# Minibinder design against a Gp16 family phage-associated protein

The target is a Gp16 family phage-associated protein from Pseudomonadota.

Target sequence: MRRETALTPDQVRQQLRQRGKTLTKWAAEHGYDRKAVYRVMSGTDKAYYGNAHKIAVELGLKLAEEEPSTPASTGNTQRQAAA

Starting binder sequence: PSRMAVRRIMRKVRELIRLLEEDEDLKQSVFESKLNKVFAEIEDVVAGSERFEERAYDLEDEADELIEAGFPENRKKIARVLRRVLRLLEEVLQ

The predicted pose of the binder on its target:
């Protein structure tokens, strides 16, 4: 299982600028309304659920959820079990 | 938003303008870090007003595009964008 450190808003903006992307362009490329993206970046939207959460994860502000999208692993929800 | 908070942000914006116009040794990364913090504060104080939010987003996009296109050569243009940010904040104080 891979874990990545969440980025700060400063780091996200810097990375986007280095790639020549405004938040507006990033939003358009990812199919989001730019207001939603800006509100997530500012922290006005806490991004607990829905598209706001997806935006936060895709920007790197939050880590992807570890909840399995493939529950058919060897154990049900047993994360420590090798078998 | 608190009128004092908005005035504090305006002071920070004026300082950024001064740096762009007067500090020949200003590094791009230093300016960007300061600008990021100021933009986040602006978004906080305009939150809930769609008209002010939209103007803030447009101004942030303009500044970002100018920085990416060439920070050293666009410093005066970036300062002009920041003067428009000051006008936005003045309207927020009304």
């Amino acid at each position: 299982m891979r874990r990545e450190t969440a980025l700060t808003p400063d780091q996200v903006r810097q990375q986007l600028r280095q790639r020549g992307k405004t938040l507006t362009k990033w939003a358009a490329e990812h199919g989001y309304d730019r207001k939603a993206v800006y509100r997530v970046m500012s922290g006005t939207d806490k991004a607990y659920y829905g598209n706001a959460h997806k935006i936060a994860v895709e920007l790197g502000l939050k880590l992807a959820e570890e909840e399995p999208s493939t529950p058919a692993s060897t154990g049900n929800t047993q994360r420590q079990a090798a078998a | 938003p608190s009128r004092m908070a908005v005035r504090r942000i305006m002071r920070k914006v004026r300082e950024l303008i001064r740096l762009l116009e007067e500090d020949e040794d200003l590094k791009q990364s230093v300016f960007e870090s300061k600008l990021n913090k100021v933009f986040a504060e602006i978004e906080d104080v305009v939150a809930g007003s769609e008209r002010f939010e939209e103007r803030a987003y447009d101004l942030e996009d303009e500044a970002d595009e100018l920085i990416e296109a060439g920070f050293p050569e666009n410093r005066k243009k970036i300062a002009r964008v920041l003067r428009r940010v000051l006008r936005l904040l003045e309207e927020v104080l009304q």

All structures and all changes in binding described here come from prediction, not from measurement.

## 1. Y57W

Y57W, in the binder's third helix, gives a poorer predicted binder than the starting design, which remains the current lead. The tyrosine rests against target R34, K35 and Y38. The tryptophan candidate cannot be placed reliably on the target, so any explanation is tentative, but its larger ring may fit badly among those side chains.

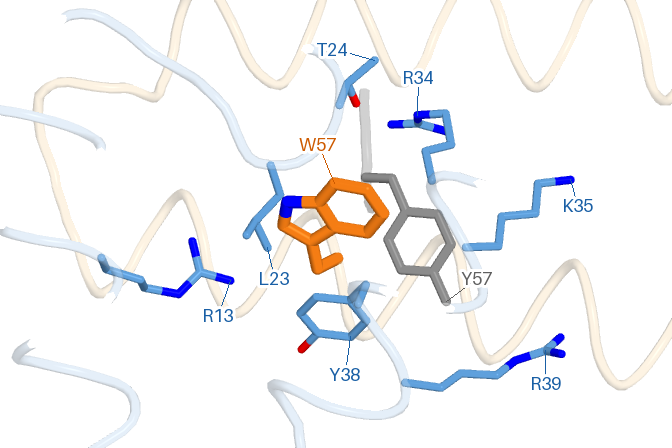
Y57W, with the old side chain in gray, the new one in orange and target residues, including R34, K35 and Y38, in blue. Each close-up shows one of several predicted models, with close polar atoms joined by dashes; the text counts only contacts that most of the models share.

## 2. Y57F

The Y57F candidate is a poorer predicted binder than the current lead. Phenylalanine keeps the ring that lies against target R34, K35 and Y38 and lacks only the hydroxyl, yet no dependable binding arrangement emerges. Taken with the tryptophan result, this suggests that both the shape of tyrosine and its polar tip matter.

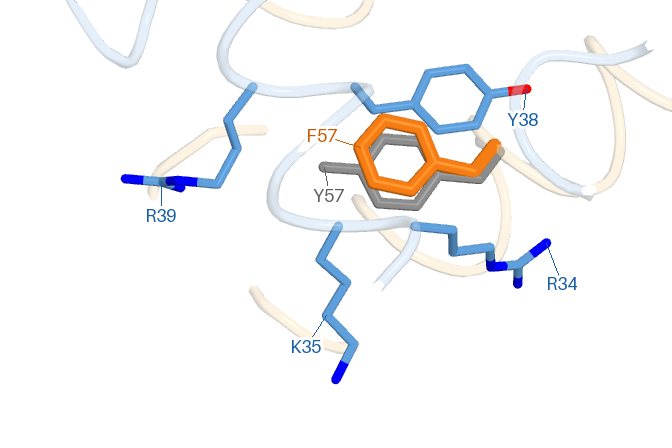
Y57F overlaid on the earlier design's pose, beside target R34, K35, Y38 and R39.

## 3. E60G

With E60G, in helix 3, the design is a poorer predicted binder. The glutamate forms a salt bridge with target R13 and leans on target Y38; where the glycine candidate sits is uncertain. Glycine has no side chain to offer either partner, and its flexibility may also weaken the helix.

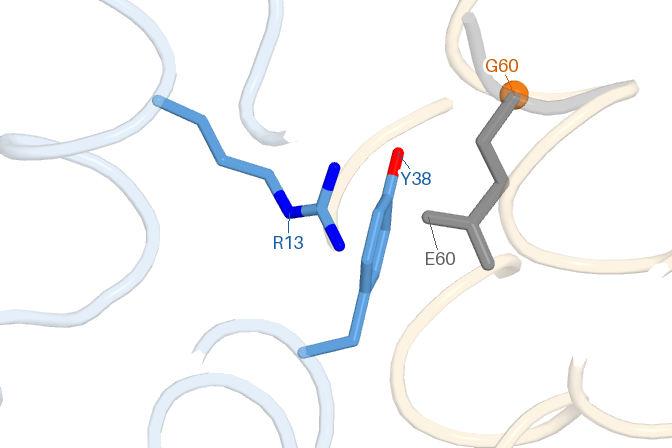
E60G superimposed on the earlier pose, with target R13 and Y38.

## 4. S33N

S33N, in helix 2, yields a much poorer predicted binder. The serine only grazes target D10, and the asparagine candidate has no trustworthy modelled complex. So light a contact does not explain so large a loss.

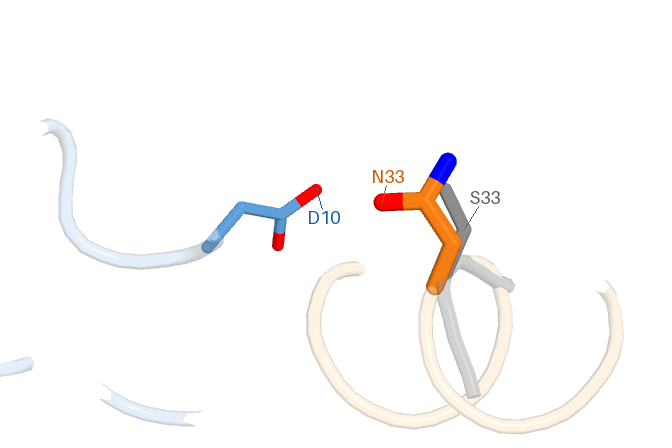
S33N placed in the earlier pose, near target D10.

## 5. S33K

The S33K candidate is a far poorer predicted binder than the current lead. Lysine could in principle pair with target D10, which the serine brushes, but the candidate finds no well-defined position on the target. The cause is unclear, and a nearby opposite charge is evidently no guarantee of a gain.

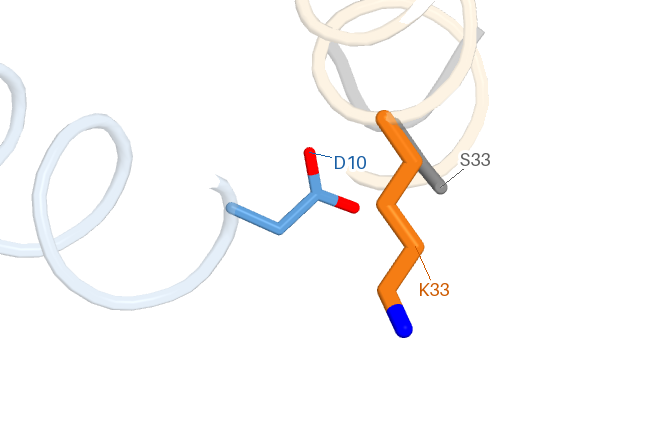
S33K overlaid on the earlier pose, next to target D10.

## 6. D58A

D58A, in helix 3, makes a poorer predicted binder. The aspartate forms a salt bridge with target R34, as do binder E54 and D61. Alanine cannot do so, and the candidate's placement is unresolved. The other acids around this arginine apparently do not make up for the missing one.

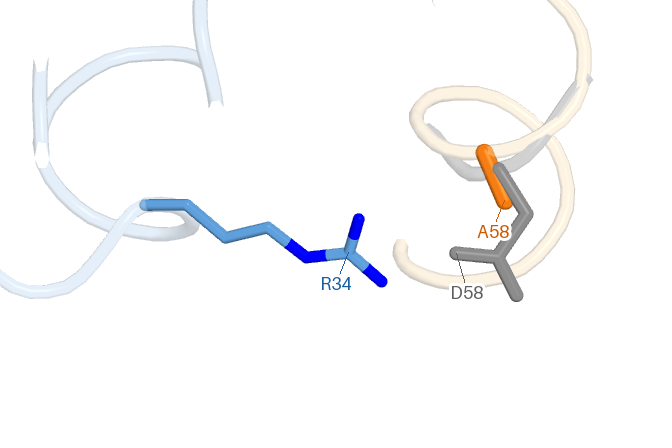
D58A set onto the earlier pose, with target R34.

## 7. D44Y

D44Y, in helix 2, gives a better predicted binder, which becomes the current lead. Neither the aspartate nor the tyrosine touches the target consistently, so the contacts leave the gain unexplained. Tyrosine is generally more at home within a helix than aspartate, which might contribute.

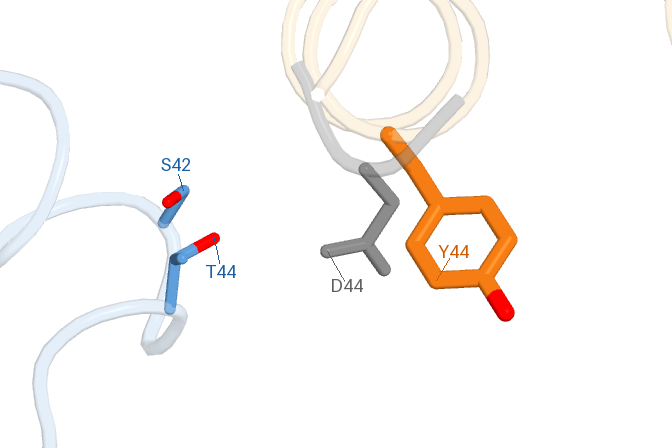
D44Y, shown with target S42 and T44.

## 8. D61E

With D61E, in helix 3, the candidate is a much poorer predicted binder. The aspartate touches target T22, hydrogen-bonds to target T24 and Y38, and forms a salt bridge with target R34. Glutamate keeps the charge but is a methylene longer. No reliable complex shows the consequence, though the extra length may be hard to accommodate among the present neighbours.

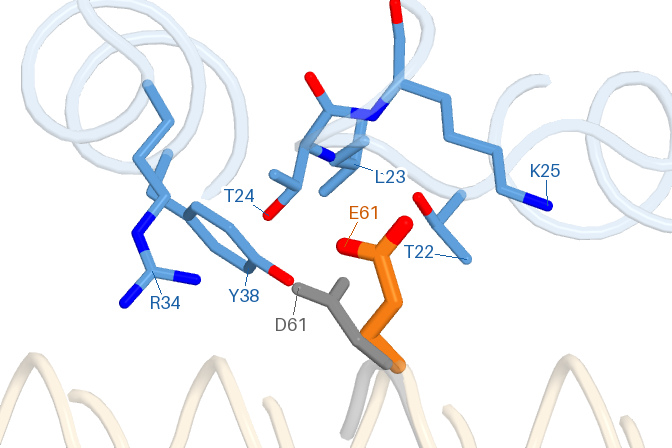
D61E superimposed on the earlier pose, among target residues including T22, T24, R34 and Y38.

## 9. E43T

E43T, in helix 2, produces a far poorer predicted binder. In the current lead, the glutamate pairs with target R13 and lies against target Y38. The threonine candidate's binding geometry is uncertain. Lost contacts may play a part, but so may threonine itself, whose branching next to the backbone is awkward in a helix.

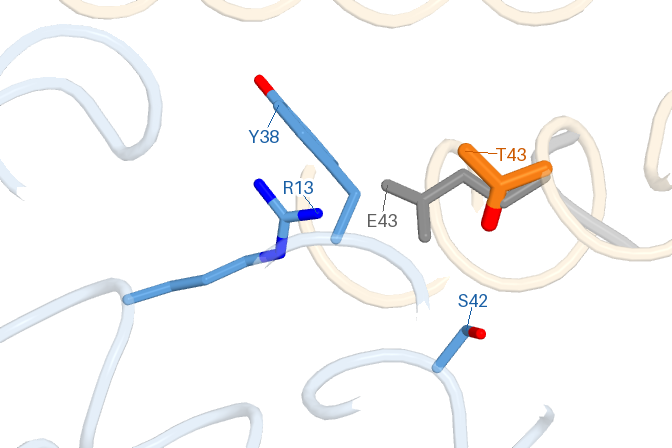
E43T overlaid on the earlier pose, with target R13, Y38 and S42.

## 10. E68I

E68I, in helix 3, yields a much better predicted binder and is carried forward alongside D44Y. The glutamate touches only target G20, whereas isoleucine nestles against target R17, G20 and K21. A nonpolar side chain plausibly suits this loop and the aliphatic stems of arginine and lysine. Elsewhere, binder A40 meets target S42, while binder N36 loses its packing against target D10.

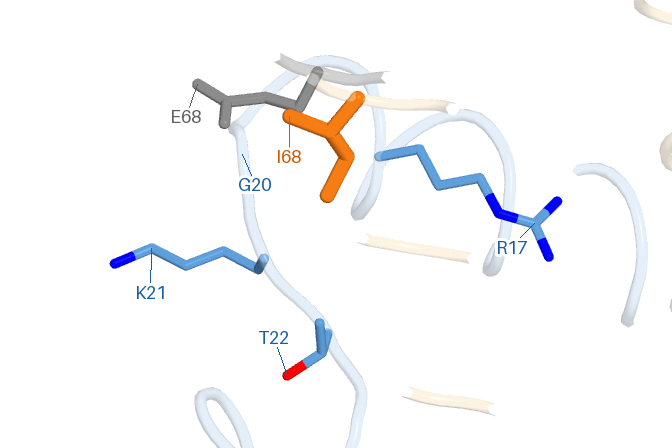
E68I beside target R17, G20, K21 and T22.

## 11. N36R

The N36R candidate, changed in helix 2, is a much poorer predicted binder. Asparagine hydrogen-bonds to target D10 and R17 and rests on target R13. Arginine instead forms a salt bridge with target D10 and touches target P9. Binder D64 also loses its salt bridge to target R17, and binder A40 its contact with target S42. A long, positive side chain probably sits badly beside the target's arginines.

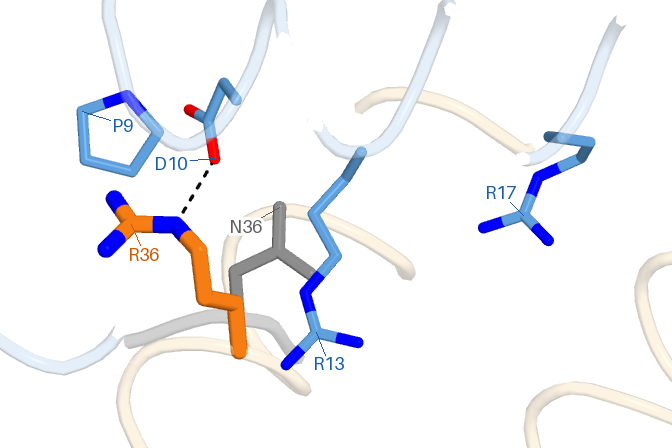
N36R with target P9, D10, R13 and R17.

## 12. E43N/E54D

E43N/E54D, spanning helices 2 and 3, gives about as good a predicted binder as the current lead and is not kept. Binder E43 lies against target Y38 and hydrogen-bonds to target S42, whereas N43 only skims these and target T44. Binder D54 retains the salt bridge to target R34, adding a backbone hydrogen bond there and a salt bridge to target K35.

Binder Y44 and A47 now meet target T44, and binder E53 trades its salt bridge with target K35 for simple contact. Gains and losses may offset each other.

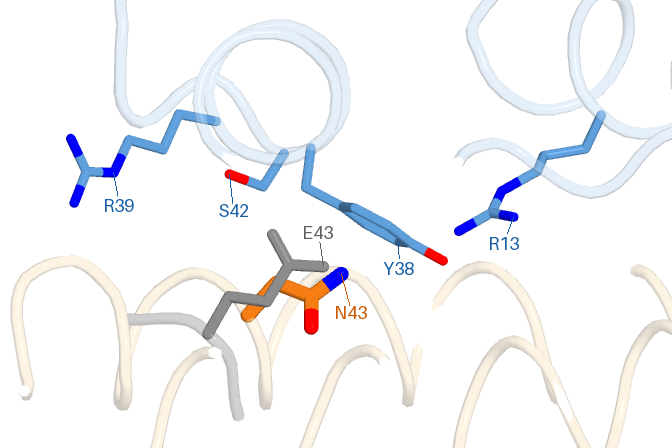
E43N with target R13, Y38, R39 and S42.

## 13. E60S/D61E

The E60S/D61E candidate, altered at adjacent helix 3 positions, is a comparable predicted binder, and the current lead stays. Binder S60 hydrogen-bonds to target R13, replacing glutamate's salt bridge there and giving up its contact with target Y38. Binder E61 keeps the hydrogen bond to target T24 and lies against target T22 and T24, but loses the links to target R34 and Y38.

D61E alone is very costly in candidate 8, so context matters. A smaller neighbour may give the glutamate room, although the current lead has also acquired I68 since then.

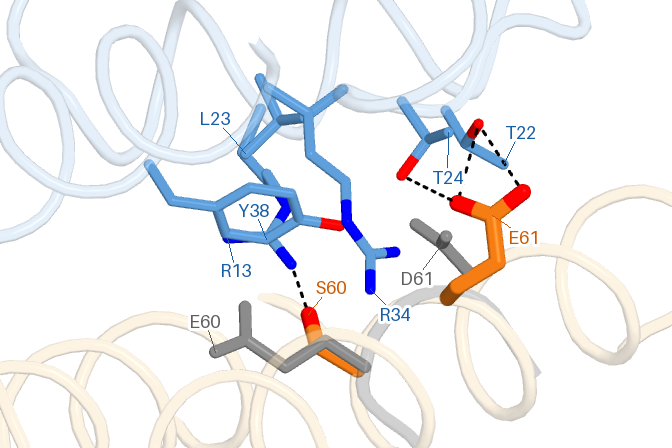
E60S/D61E among target residues including R13, T22, T24, R34 and Y38.

## 14. E54D

On its own, E54D makes neither a better nor a poorer predicted binder, and it is not carried forward. The shorter acid again keeps the salt bridge to target R34 while adding a backbone hydrogen bond to it and a salt bridge to target K35. Helix 2 contacts reshuffle: binder E43, for example, pairs with target R13 and releases target S42. Extra contacts at one position need not improve the whole.

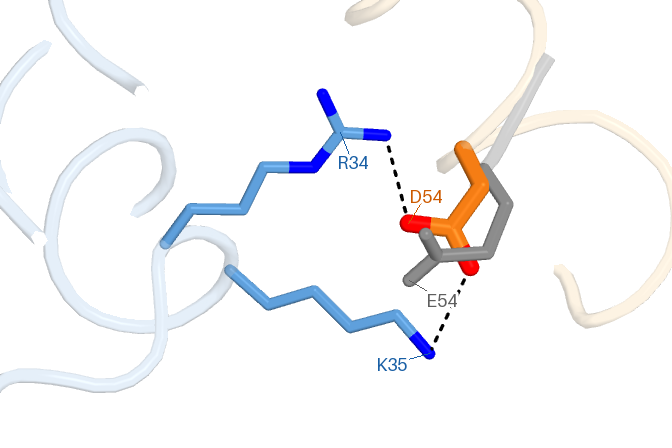
E54D beside target R34 and K35.

## 15. E65V

E65V, in helix 3, gives a far poorer predicted binder. The glutamate rests on target T22 and forms a salt bridge with target K25, while the valine candidate has no dependable placement. Valine cannot pair with lysine and is less favourable in a helix, and either could account for the loss.

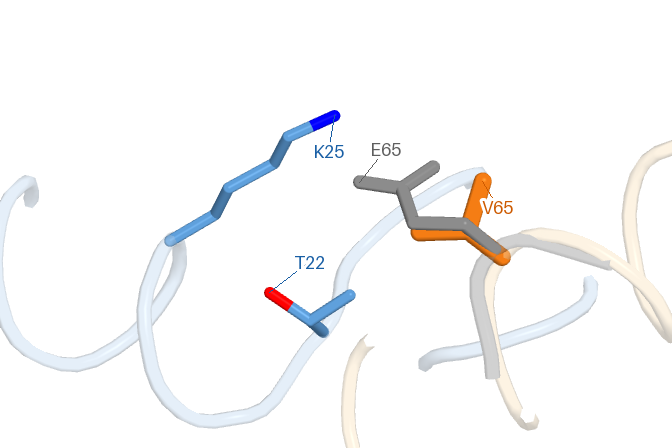
E65V set onto the earlier pose, with target T22 and K25.

## 16. E43N/E60S

With E43N/E60S, the candidate is a better predicted binder and becomes the current lead. In helix 2, N43 gives up glutamate's firmer contacts with target Y38 and S42 and merely brushes that surface. In helix 3, S60 exchanges the salt bridge to target R13 for hydrogen bonds to target R13 and Y38, while still lying against the tyrosine.

Binder S29 and E32 now reach target Q14, and binder Y44 meets target G43. Binder A40 loses its packing against target S42, and binder E53 its salt bridge to target K35. Smaller, neutral side chains may let the helices settle more comfortably around target Y38. Neither change is tested alone, so the credit belongs to the pair.

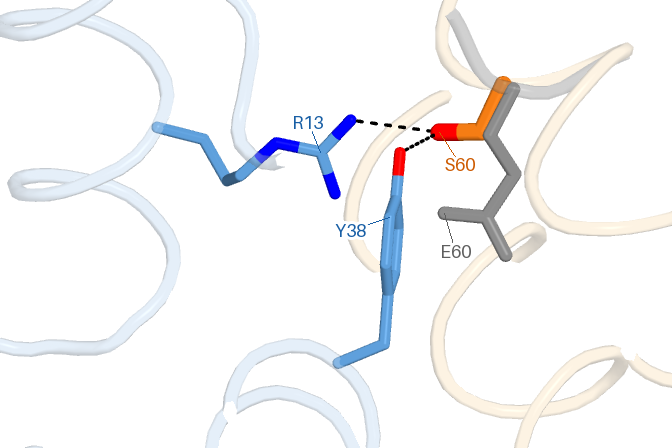
E60S with target R13 and Y38.

## 17. Y44F

Y44F, in helix 2, yields a predicted binder on a par with the current lead, so tyrosine stays. Both rings lie against G43 and T44 in a target loop. The hydroxyl therefore appears dispensable here, in contrast to binder position 57.

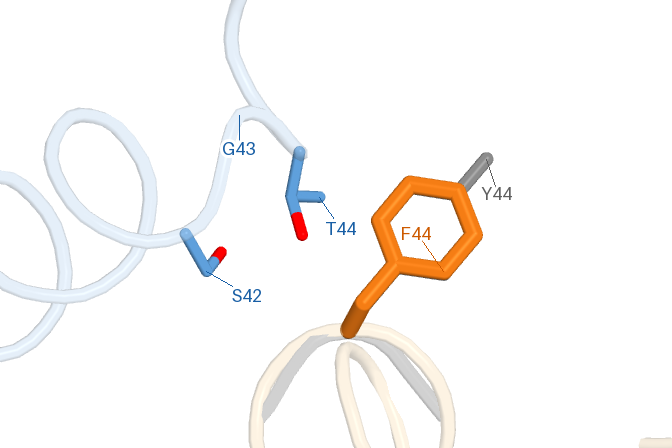
Y44F next to target S42, G43 and T44.

## 18. A40S

The A40S candidate, changed in helix 2, is a roughly equivalent predicted binder and is not adopted. Alanine makes only glancing contact with target S42, and serine does the same with target M41 and S42. The added hydroxyl gains no hydrogen bond to the target, which may be why it matters little.

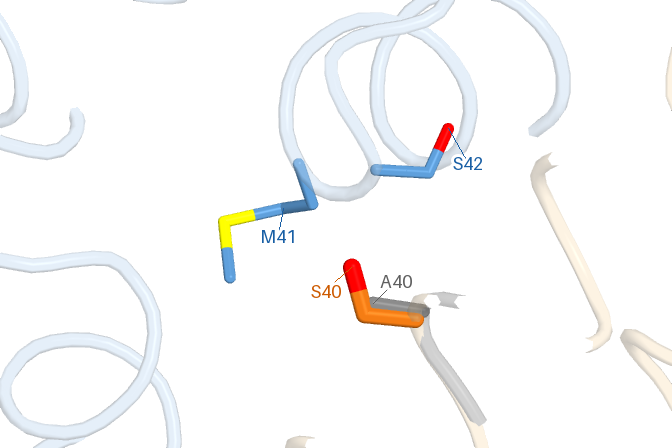
A40S near target M41 and S42.

## 19. S33Y

S33Y leaves the design about as good a predicted binder, and serine is retained. Serine hydrogen-bonds to target D10 in the current lead, whereas tyrosine rests against it. Binder S29 and E32 lose touch with target Q14, as does binder D64 with target T22. Since a large ring is tolerated, size alone cannot explain the asparagine and lysine results, although those come from an earlier lead.

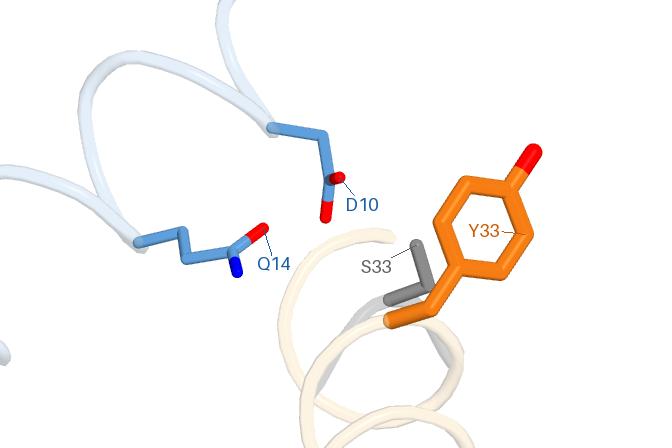
S33Y with target D10 and Q14.

## What this target wants from a binder

The best design is candidate 16, which carries E43N/D44Y/E60S/E68I and is a much better predicted binder than the start.

Final sequence: PSRMAVRRIMRKVRELIRLLEEDEDLKQSVFESKLNKVFAEINYVVAGSERFEERAYDLSDEADELIIAGFPENRKKIARVLRRVLRLLEEVLQ

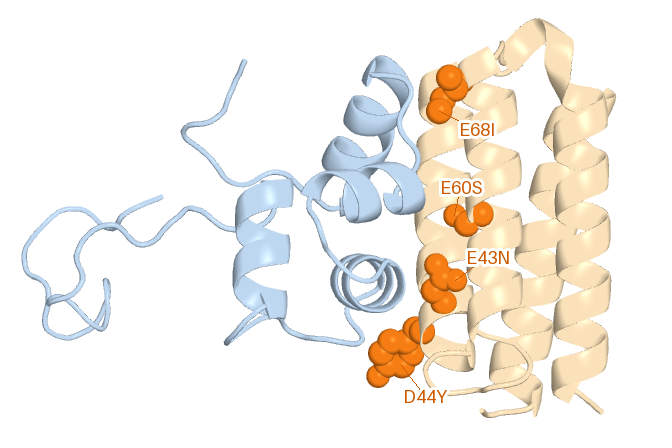
The final complex, with the target in pale blue, the binder in pale orange and the side chains changed by E43N/D44Y/E60S/E68I as orange spheres.

The predictions favor a third helix that meets the target's basic residues with well-placed acids: binder E54, D58 and D61 at target R34, binder D64 at target R13 and R17, and binder E65 at target K25. Either acid serves at position 54, while aspartate is the safer choice at 61. The same helix does best with tyrosine at 57, against target K35 and Y38, and with nonpolar isoleucine at 68, against target R17, G20 and K21.

Acids are not preferred everywhere. Near target Y38, the neutral, polar combination of binder N43 and S60 is favored over two glutamates. Along helix 2, the predictions also favor an aromatic ring at 44 and a hydrogen-bonding asparagine at 36, between target D10 and R17. Binder position 40 accepts alanine or serine, and position 33 serine or tyrosine.

On the binder, the predictions argue against replacing the acids at 58 and 65 with small nonpolar residues, and against other aromatic rings at 57. They also disfavor glycine at 60, threonine at 43, arginine at 36, and asparagine or lysine at 33. Each preference is best rechecked when its surroundings change, since the same substitution can be costly in one design and tolerated in another.